The starting design is a 123-residue nanobody that sits against an antibiotic biosynthesis monooxygenase from Desulfovibrionaceae, using both its CDR loops and its framework. Structures and outcomes alike are computed predictions, and no experiment confirms them.

Target sequence, possibly one domain of the protein: MNHYKIRYIWGPQGRLSATAQEIVEAATLDEALACKSSWPVERSFHGDCAWAKNPGTSLYYVEAWEAVAC

Starting nanobody: QVQLVESGGGLVQAGGSLRLSCAASESISSFEAMGWFRQAPGPEREFVATIEIDSGTTYYRNSVKGRFTISRDNAKNTVYLQMNNMKPEDTAVYYCAAAKPDYDDPYMVFGYWGQGTQVTVSS

Folding the sequences together gives this model.
């Protein structure tokens, strides 16, 4: 089991807002995000961050869950 | 000690209206933004509407845009959510929240939260 920092993110591109981070235990970033939403997951190039992004948002507006490896 | 206290929740029929209030224990001009969030039966709290305190700029979740209006009254240290044409899917506990500047974080972090007020929309 690993620890991940998770927070909810929303807002217009260039001025995003977030909740405070919480720590969750999960085997992977994907599993950590799955307890928050069923939204499609995107990963960073190095695989240490991922986002479950609401597909119903526009190009200029974000709603997502962010997970970062501890 | 920042305190945020919501009021105005209750039961309303579909198509009806409610107005929520959030009273802050300090001047809301000390906040960068305030807003409303909701948690329905289900896993997670979601964004509803926010207002940037200095500029008055507002942002809305798409599903409430055109039906809900966020506003502020700096003299009363209060933020409002006017909810019109309400739908059963708006049923949730509504939370007021606020953000102060955090220069060490790339996001505007909402770190202050009220206890919530129940809103129920019956068909």
């Amino acid at each position: 089991m690993n620890h991940y920092k998770i927070r909810y993110i929303w807002g217009p591109q260039g001025r995003l807002s977030a909740t405070a981070q919480e720590i969750v235990e999960a085997a992977t970033l994907d599993e950590a995000l799955a307890c928050k939403s069923s939204w499609p997951v995107e990963r960073s190039f190095h695989g240490d961050c991922a986002w479950a992004k609401n597909p119903g948002t526009s190009l200029y507006y974000v709603e997502a869950w962010e997970a970062v490896a501890c | 000690q920042v305190q945020l206290v919501e009021s105005g929740g209750g039961l309303v029929q579909a198509g009806g209206s409610l107005r929520l209030s959030c009273a802050a224990s300090e001047s809301i001009s000390s906040f960068e933004a305030m807003g409303w969030f909701r948690q329905a039966p289900g896993p997670e709290r979601e964004f509803v509407a926010t207002i940037e305190i200095d500029s008055g700029t507002t942002y809305y979740r798409n599903s409430v845009k055109g039906r809900f209006t966020i506003s502020r009254d700096n003299a009363k240290n209060t933020v409002y959510l006017q909810m019109n044409n309400m739908k059963p899917e708006d049923t949730a506990v509504y939370y007021c929240a606020a953000a102060k500047p955090d220069y060490d974080d790339p996001y505007m972090v909402f770190g202050y939260w009220g206890q919530g007020t129940q809103v129920t929309v019956s068909s």

Numbering is sequential along each chain and follows no antibody scheme. The binder's CDR3 runs alongside a target loop, where Met108 and Phe110 form backbone hydrogen bonds with the target's Leu16 and Ala18. Next to them, Tyr107 lies between that loop and the target's strands, and Asp105 pairs with the target's Arg7.

Glu32 in CDR1 and Glu52 in CDR2 form salt bridges with the target's Arg15, while Tyr59 in CDR2 rests on its Pro12 and Tyr61. From the framework, Phe37 and Phe47 cover the target's Trp10, Glu44 pairs with its helical Lys36, and Arg61 pairs with its Glu63. All mutations are in the binder, and each trial is built on and compared with the running best, initially this design.

## Trial 1: position 108

The CDR3 mutation p.Met108Val is predicted to be neutral, so the starting design remains the running best. Like methionine, valine touches the target's Ser17 and makes backbone hydrogen bonds with Leu16 and Ala18. Those bonds use main-chain atoms, which probably explains why a shorter side chain serves equally well. Elsewhere, the binder's Arg61 loses its hydrogen bond to the target's Tyr8, without evident cost.

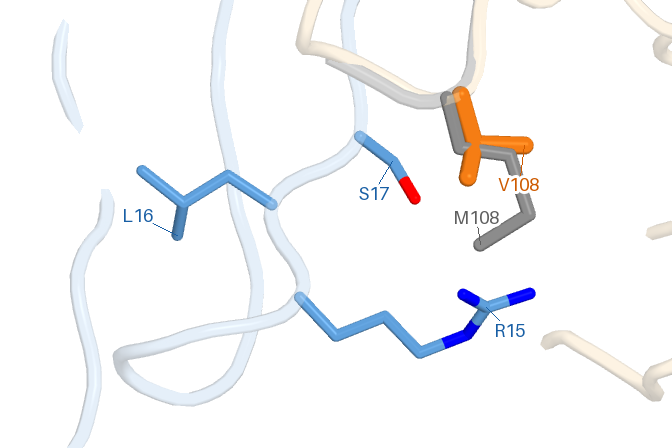
Close-up of p.Met108Val with target residues Arg15, Leu16 and Ser17, showing the old side chain in gray, the new one in orange and the target in blue. Each close-up shows one of several predicted models, with close polar atoms joined by dashes; the text goes by what most predictions agree on, which may be fewer bonds.

## Trial 2: positions 107, 108 and 110

Together, p.Tyr107Phe, p.Met108Asp and p.Phe110Val are predicted to be strongly deleterious, and they are dropped. The variant has no reliable placement on the target, so its contacts cannot be read. In the running best, Tyr107 hydrogen-bonds to the target's Glu66 and Phe110 leans on its Trp10 and Ser17. The mutations remove the tyrosine hydroxyl and the ring at 110 while adding a charge between them, and this trial cannot separate those effects.

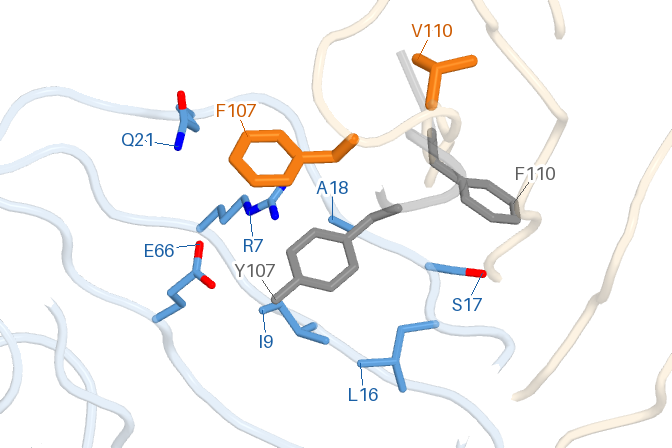
Close-up of p.Tyr107Phe and p.Phe110Val with target residues including Arg7, Ser17, Ala18 and Glu66.

## Trial 3: positions 32, 107 and 110

A variant with p.Glu32Pro, p.Tyr107Met and p.Phe110Tyr ranks lower and is set aside. Proline in CDR1 gives up the salt bridge to the target's Arg15. Met107 still reaches the target's Arg7, Ile9, Leu16 and Ala18, but loses Ser17 and Glu66. Tyr110 reproduces the contacts of phenylalanine. Elsewhere in the binder, Val109 settles against the target's Ala20, and Glu52 no longer packs against Arg15. The lost polar bonds are plausible causes, although neither is tested alone here.

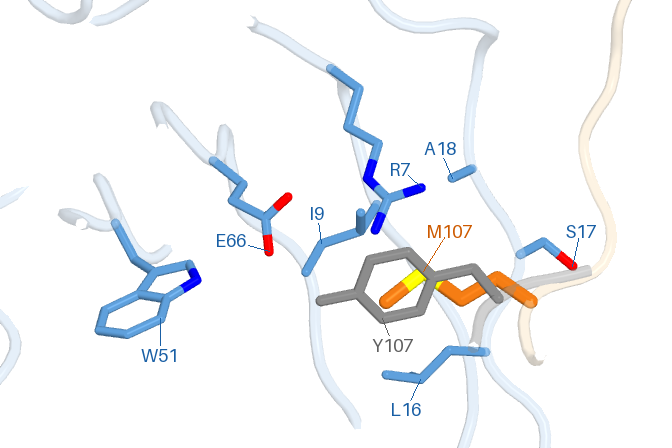
Close-up of p.Tyr107Met with target residues including Arg7, Ile9, Leu16 and Glu66.

## Trial 4: positions 102, 103 and 108

Combining p.Asp102Asn, p.Tyr103Arg and p.Met108Arg in CDR3 is predicted to be harmless, and the running best is unchanged. Positions 102 and 103 have no lasting contact with the target before or after. Arg108 keeps the backbone bonds and the contact with the target's Ser17, and also extends to its Arg15. That adds contact but brings positive charges together, so the gain and the repulsion may cancel.

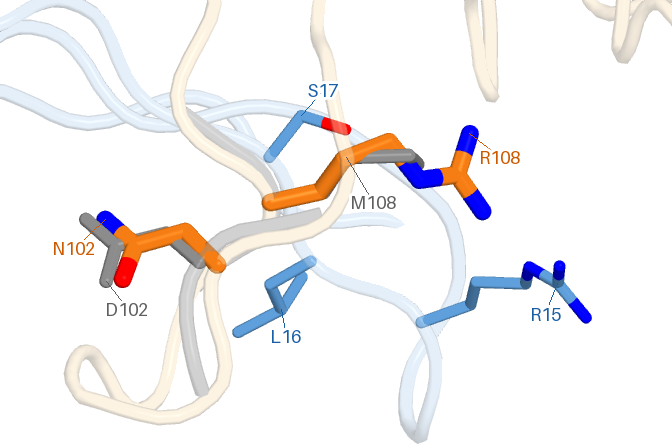
Close-up of p.Met108Arg and p.Asp102Asn with target residues Arg15, Leu16 and Ser17.

## Trial 5: positions 107, 108 and 110

With p.Tyr107Ile, p.Met108Ile and p.Phe110Tyr, the design ranks much lower, and the set is discarded. Ile107 touches only the target loop, at Leu16, Ser17 and Ala18, having lost the strand residues Arg7, Ile9 and Glu66. Ile108 preserves methionine's contacts, and Tyr110 adds a backbone bond to the target's Ala20.

The binder also loses the Asp105 salt bridge to the target's Arg7 and the Phe47 backbone bond to its Tyr8, though an unfavorable approach of binder Glu46 to target Glu63 disappears too. The pattern suggests a loosened hold on the strands, without singling out one mutation.

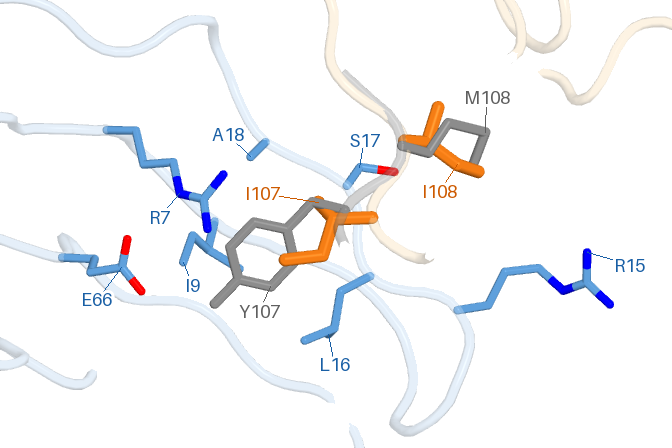
Close-up of p.Tyr107Ile and p.Met108Ile with target residues including Arg7, Ile9, Ser17 and Glu66.

## Trial 6: positions 107, 108 and 110

The mutations p.Tyr107Asp, p.Met108Ser and p.Phe110Tyr are predicted to weaken binding greatly and are not kept. No dependable pose emerges. Aspartate is much too short to cover the surface that Tyr107 spans, and it would put a negative charge near the target's Glu66. That is a reasonable suspicion, but the other two CDR3 mutations may contribute.

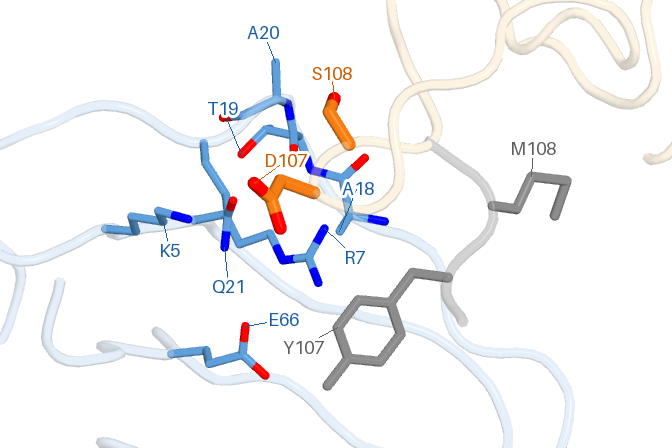
Close-up of p.Tyr107Asp and p.Met108Ser, laid onto the earlier design's pose, with target residues including Arg7, Ala18 and Glu66.

## Trial 7: positions 107, 109 and 110

Introducing p.Tyr107Trp, p.Val109Leu and p.Phe110Leu is predicted to be very harmful, so the running best stands. The variant's position on the target is uncertain. Val109 originally just grazes the target's Arg7 and Ala18 to Ala20. Larger side chains at both 107 and 109 might crowd this region, while leucine at 110 removes the aromatic ring beside the target's Trp10.

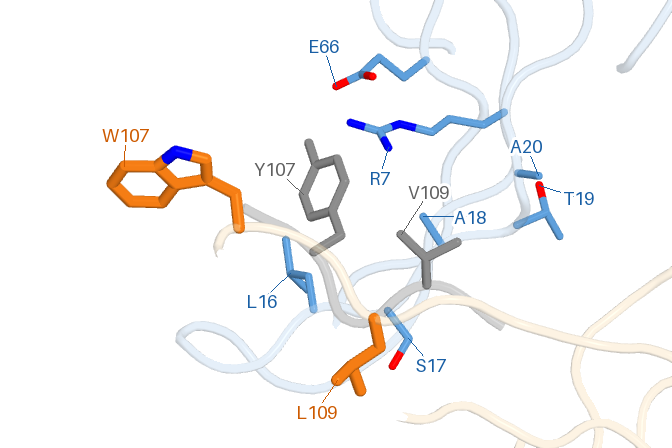
Close-up of p.Tyr107Trp and p.Val109Leu, laid onto the earlier design's pose, with target residues including Arg7, Ala18, Ala20 and Glu66.

## Trial 8: positions 59, 107 and 110

The design carrying p.Tyr59Val, p.Tyr107Thr and p.Phe110Thr ranks far lower and is abandoned. It cannot be placed with confidence. Aromatic residues in CDR2 and CDR3 all become short, beta-branched ones, which probably strips away much of the surface that meets the target's Tyr61, Ile9 and Trp10. The share due to each position is unknown.

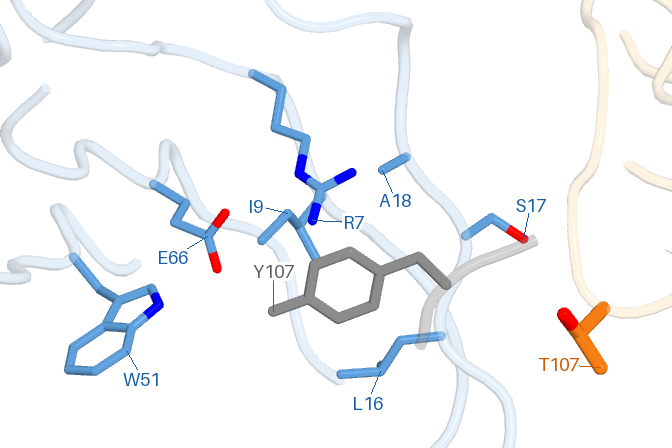
Close-up of p.Tyr107Thr, laid onto the earlier design's pose, with target residues including Arg7, Ile9, Leu16 and Glu66.

## Trial 9: position 59

On its own, p.Tyr59Leu is predicted to strengthen binding, and this variant becomes the running best. The CDR2 leucine rests on the target's Pro12 and Tyr61, just as tyrosine does, so the contacts do not explain the gain. A compact nonpolar side chain may simply fit better against these two rings.

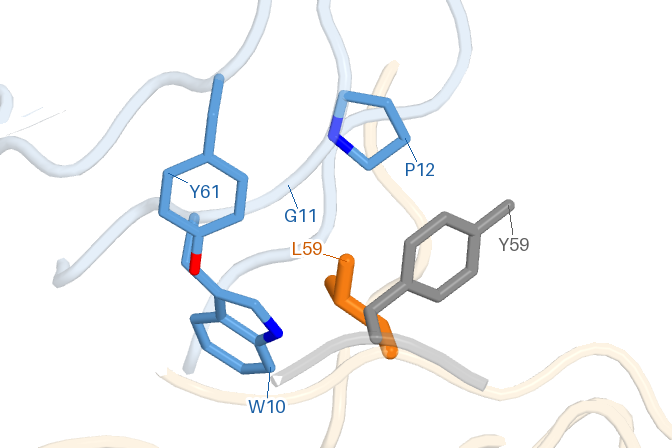
Close-up of p.Tyr59Leu with target residues Trp10, Gly11, Pro12 and Tyr61.

## Trial 10: positions 52, 55 and 108

The set p.Glu52Tyr, p.Ser55Thr and p.Met108Val is predicted to be beneficial, and all three join Leu59 in the running best. In CDR2, Tyr52 trades glutamate's salt bridge with the target's Arg15 for packing against that residue and a hydrogen bond to its backbone. Thr55 brushes Arg15, whereas serine makes no steady contact. Val108 keeps methionine's contacts.

Nearby, the binder's Asp54 gains a salt bridge to Arg15 and its Thr50 gains a hydrogen bond to the target's Trp10, while Tyr107 slips off the target's Ser17. Arginine suits both aromatic and acidic partners, so the new arrangement around Arg15 may account for the gain, though the mutations arrive together.

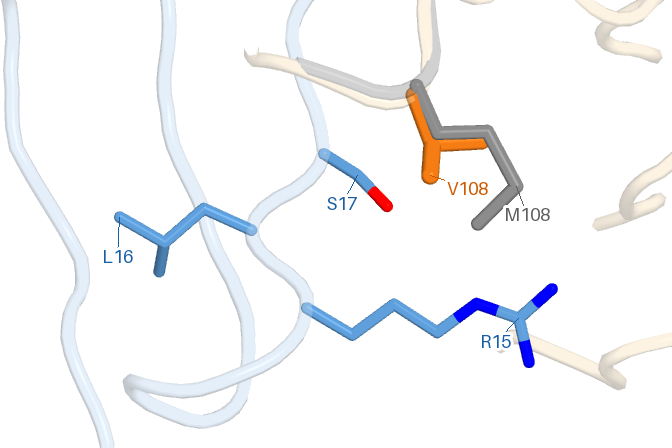
Close-up of p.Met108Val with target residues Arg15, Leu16 and Ser17.

## Trial 11: position 107

The single mutation p.Tyr107Phe is predicted to weaken binding, so tyrosine stays. Phenylalanine retains the contacts with the target's Arg7, Ile9, Leu16 and Ala18 and picks up Ser17, but it no longer touches or hydrogen-bonds to Glu66. Because the two side chains differ only by a hydroxyl, this is good evidence that the bond to Glu66 matters in the model.

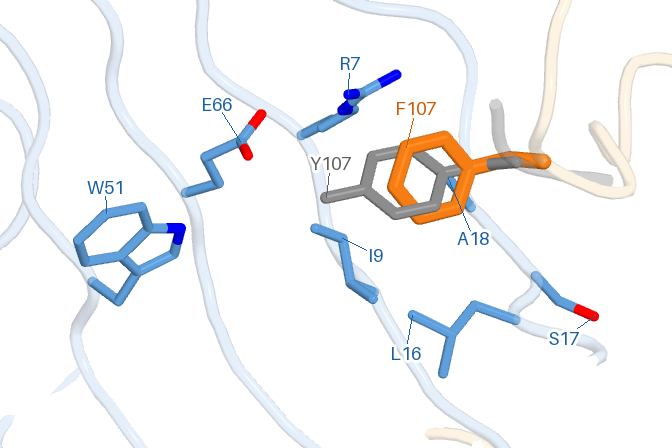
Close-up of p.Tyr107Phe with target residues including Arg7, Ile9, Ala18 and Glu66.

## Trial 12: position 110

By itself, p.Phe110Val is predicted to be severely deleterious and is rejected. No trustworthy pose remains. Phe110 lies against the target's Trp10 and Ser17 while its backbone bonds to Ala18. Valine has the same main-chain atoms, so the likely problem is the missing ring, which may hold CDR3 in place against the target. This loss could also have been enough to upset trial 2.

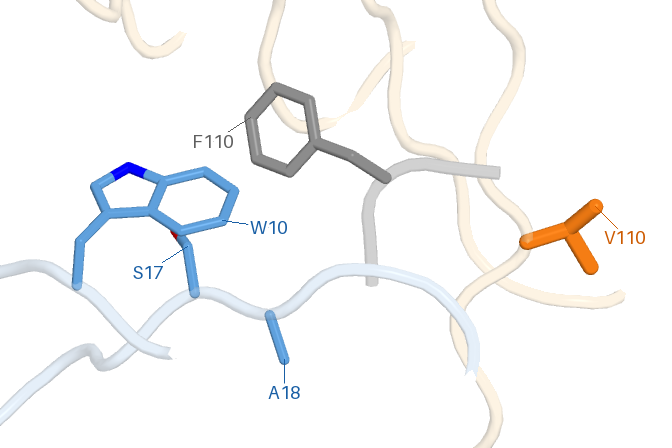
Close-up of p.Phe110Val, laid onto the earlier design's pose, with target residues Trp10, Ser17 and Ala18.

## Trial 13: positions 59, 107 and 110

Adding p.Leu59Phe, p.Tyr107Asp and p.Phe110Leu makes the design rank much lower, and none is carried forward. The prediction settles on no clear arrangement. In the running best, Leu59 meets the target's Gly11, Pro12 and Tyr61, but little can be learned about phenylalanine there when both CDR3 rings are removed at once. Their loss is the likelier cause, given trials 11 and 12.

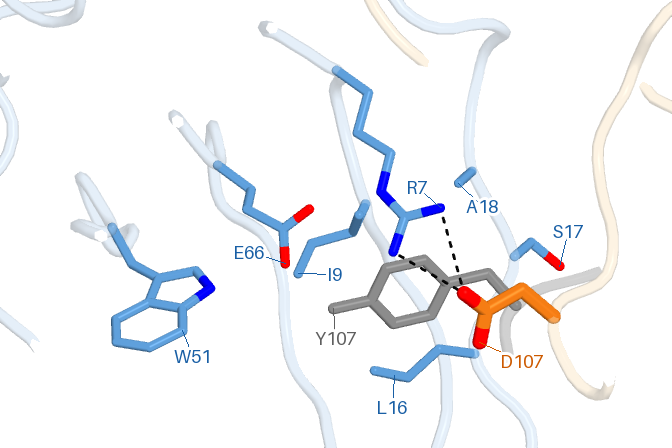
Close-up of p.Tyr107Asp with target residues including Arg7, Ile9, Leu16 and Glu66.

## Trial 14: position 107

Tested alone, p.Tyr107Ile is predicted to be harmful, and tyrosine is retained. As in trial 5, isoleucine reaches the target's Leu16, Ser17 and Ala18 but not Arg7, Ile9 or Glu66. The effect extends to CDR2, where Thr50 loses its hydrogen bond to the target's Trp10, and Tyr52 and Asp54 lose their polar bonds to Arg15. Tyrosine's reach across to the strands may therefore help to seat the whole binder.

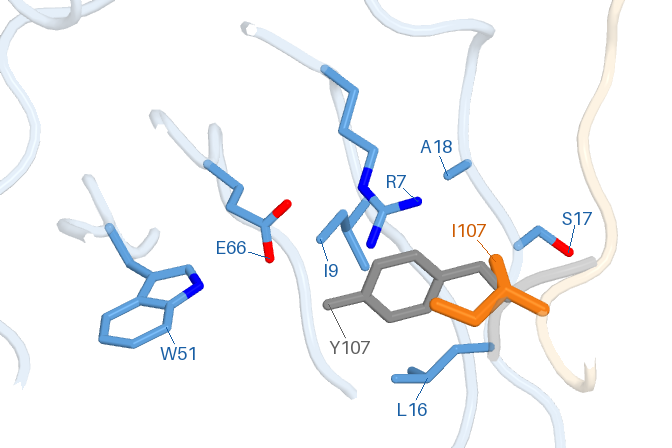
Close-up of p.Tyr107Ile with target residues including Arg7, Ile9, Leu16 and Glu66.

## Trial 15: position 55

The reversion p.Thr55Ser is predicted to be neutral, and the running best keeps threonine. Serine gives up only a glancing contact with the target's Arg15. Since valine at 108 is also neutral in trial 1, Tyr52 is the most likely source of the gain in trial 10, although it is never tested alone.

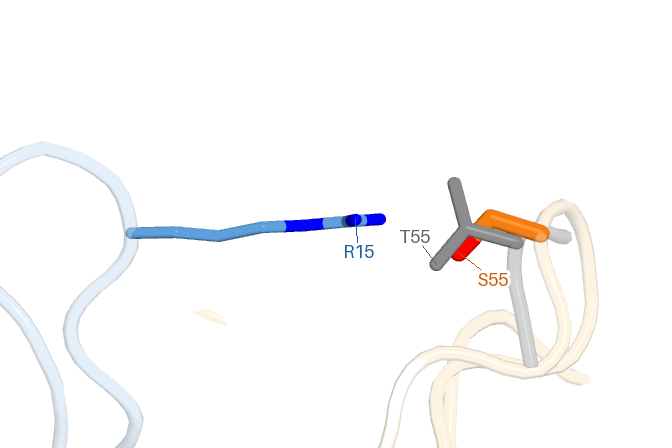
Close-up of p.Thr55Ser with target residue Arg15.

## Trial 16: position 108

The mutation p.Val108Ile is predicted to be helpful and enters the running best. Isoleucine keeps the backbone bonds to the target's Leu16 and Ala18 and the contact with Ser17, and it now reaches Arg15. Unlike arginine in trial 4, it does so without a repelling charge, which may explain the benefit. Its presence in trial 5 suggests that it cannot make up for the other mutations there.

The binder's Asn62 also gains packing and a backbone hydrogen bond with the target's Tyr61. Meanwhile, Tyr52 loses its hydrogen bond to Arg15 and binder Glu46 again approaches target Glu63, so the gain may reflect a wider adjustment.

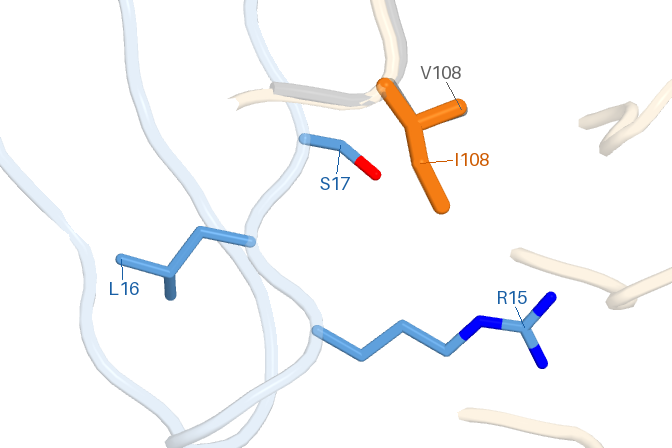
Close-up of p.Val108Ile with target residues Arg15, Leu16 and Ser17.

## The final design and what the target wants

The best design overall carries p.Glu52Tyr, p.Ser55Thr, p.Tyr59Leu and p.Met108Ile. It ranks far higher than the starting design, and its interface is predicted with confidence.

Final nanobody: QVQLVESGGGLVQAGGSLRLSCAASESISSFEAMGWFRQAPGPEREFVATIYIDTGTTLYRNSVKGRFTISRDNAKNTVYLQMNNMKPEDTAVYYCAAAKPDYDDPYIVFGYWGQGTQVTVSS

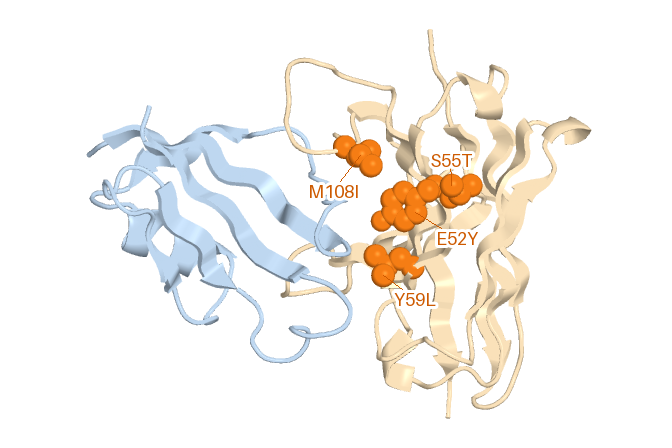
The whole final complex, with the target in pale blue, the binder in pale orange and the side chains that differ from the start as orange spheres.

The predictions favor a CDR3 whose backbone pairs with the target's Leu16 and Ala18, held by an aromatic residue on either side. Binder position 107 wants tyrosine, with a ring that reaches the target's Arg7 and Ile9 and a hydroxyl for Glu66. Position 110 wants phenylalanine against the target's Trp10. Tyrosine keeps those contacts but appears only in lower-ranking combinations. Position 108 accepts varied side chains, with isoleucine preferred.

Around the target's Arg15, the predictions favor packing from the binder's Tyr52 and Ile108, alongside salt bridges from Glu32 and Asp54. Leucine is preferred to tyrosine at position 59, next to the target's Tyr61, while position 55 takes serine or threonine. The framework contacts with the target's Tyr8, Trp10, Lys36 and Glu63 persist in the final design but are never probed by mutation.

Above all, the predictions advise against shrinking position 110, removing the hydroxyl or ring at 107, or replacing both of these aromatic residues at once.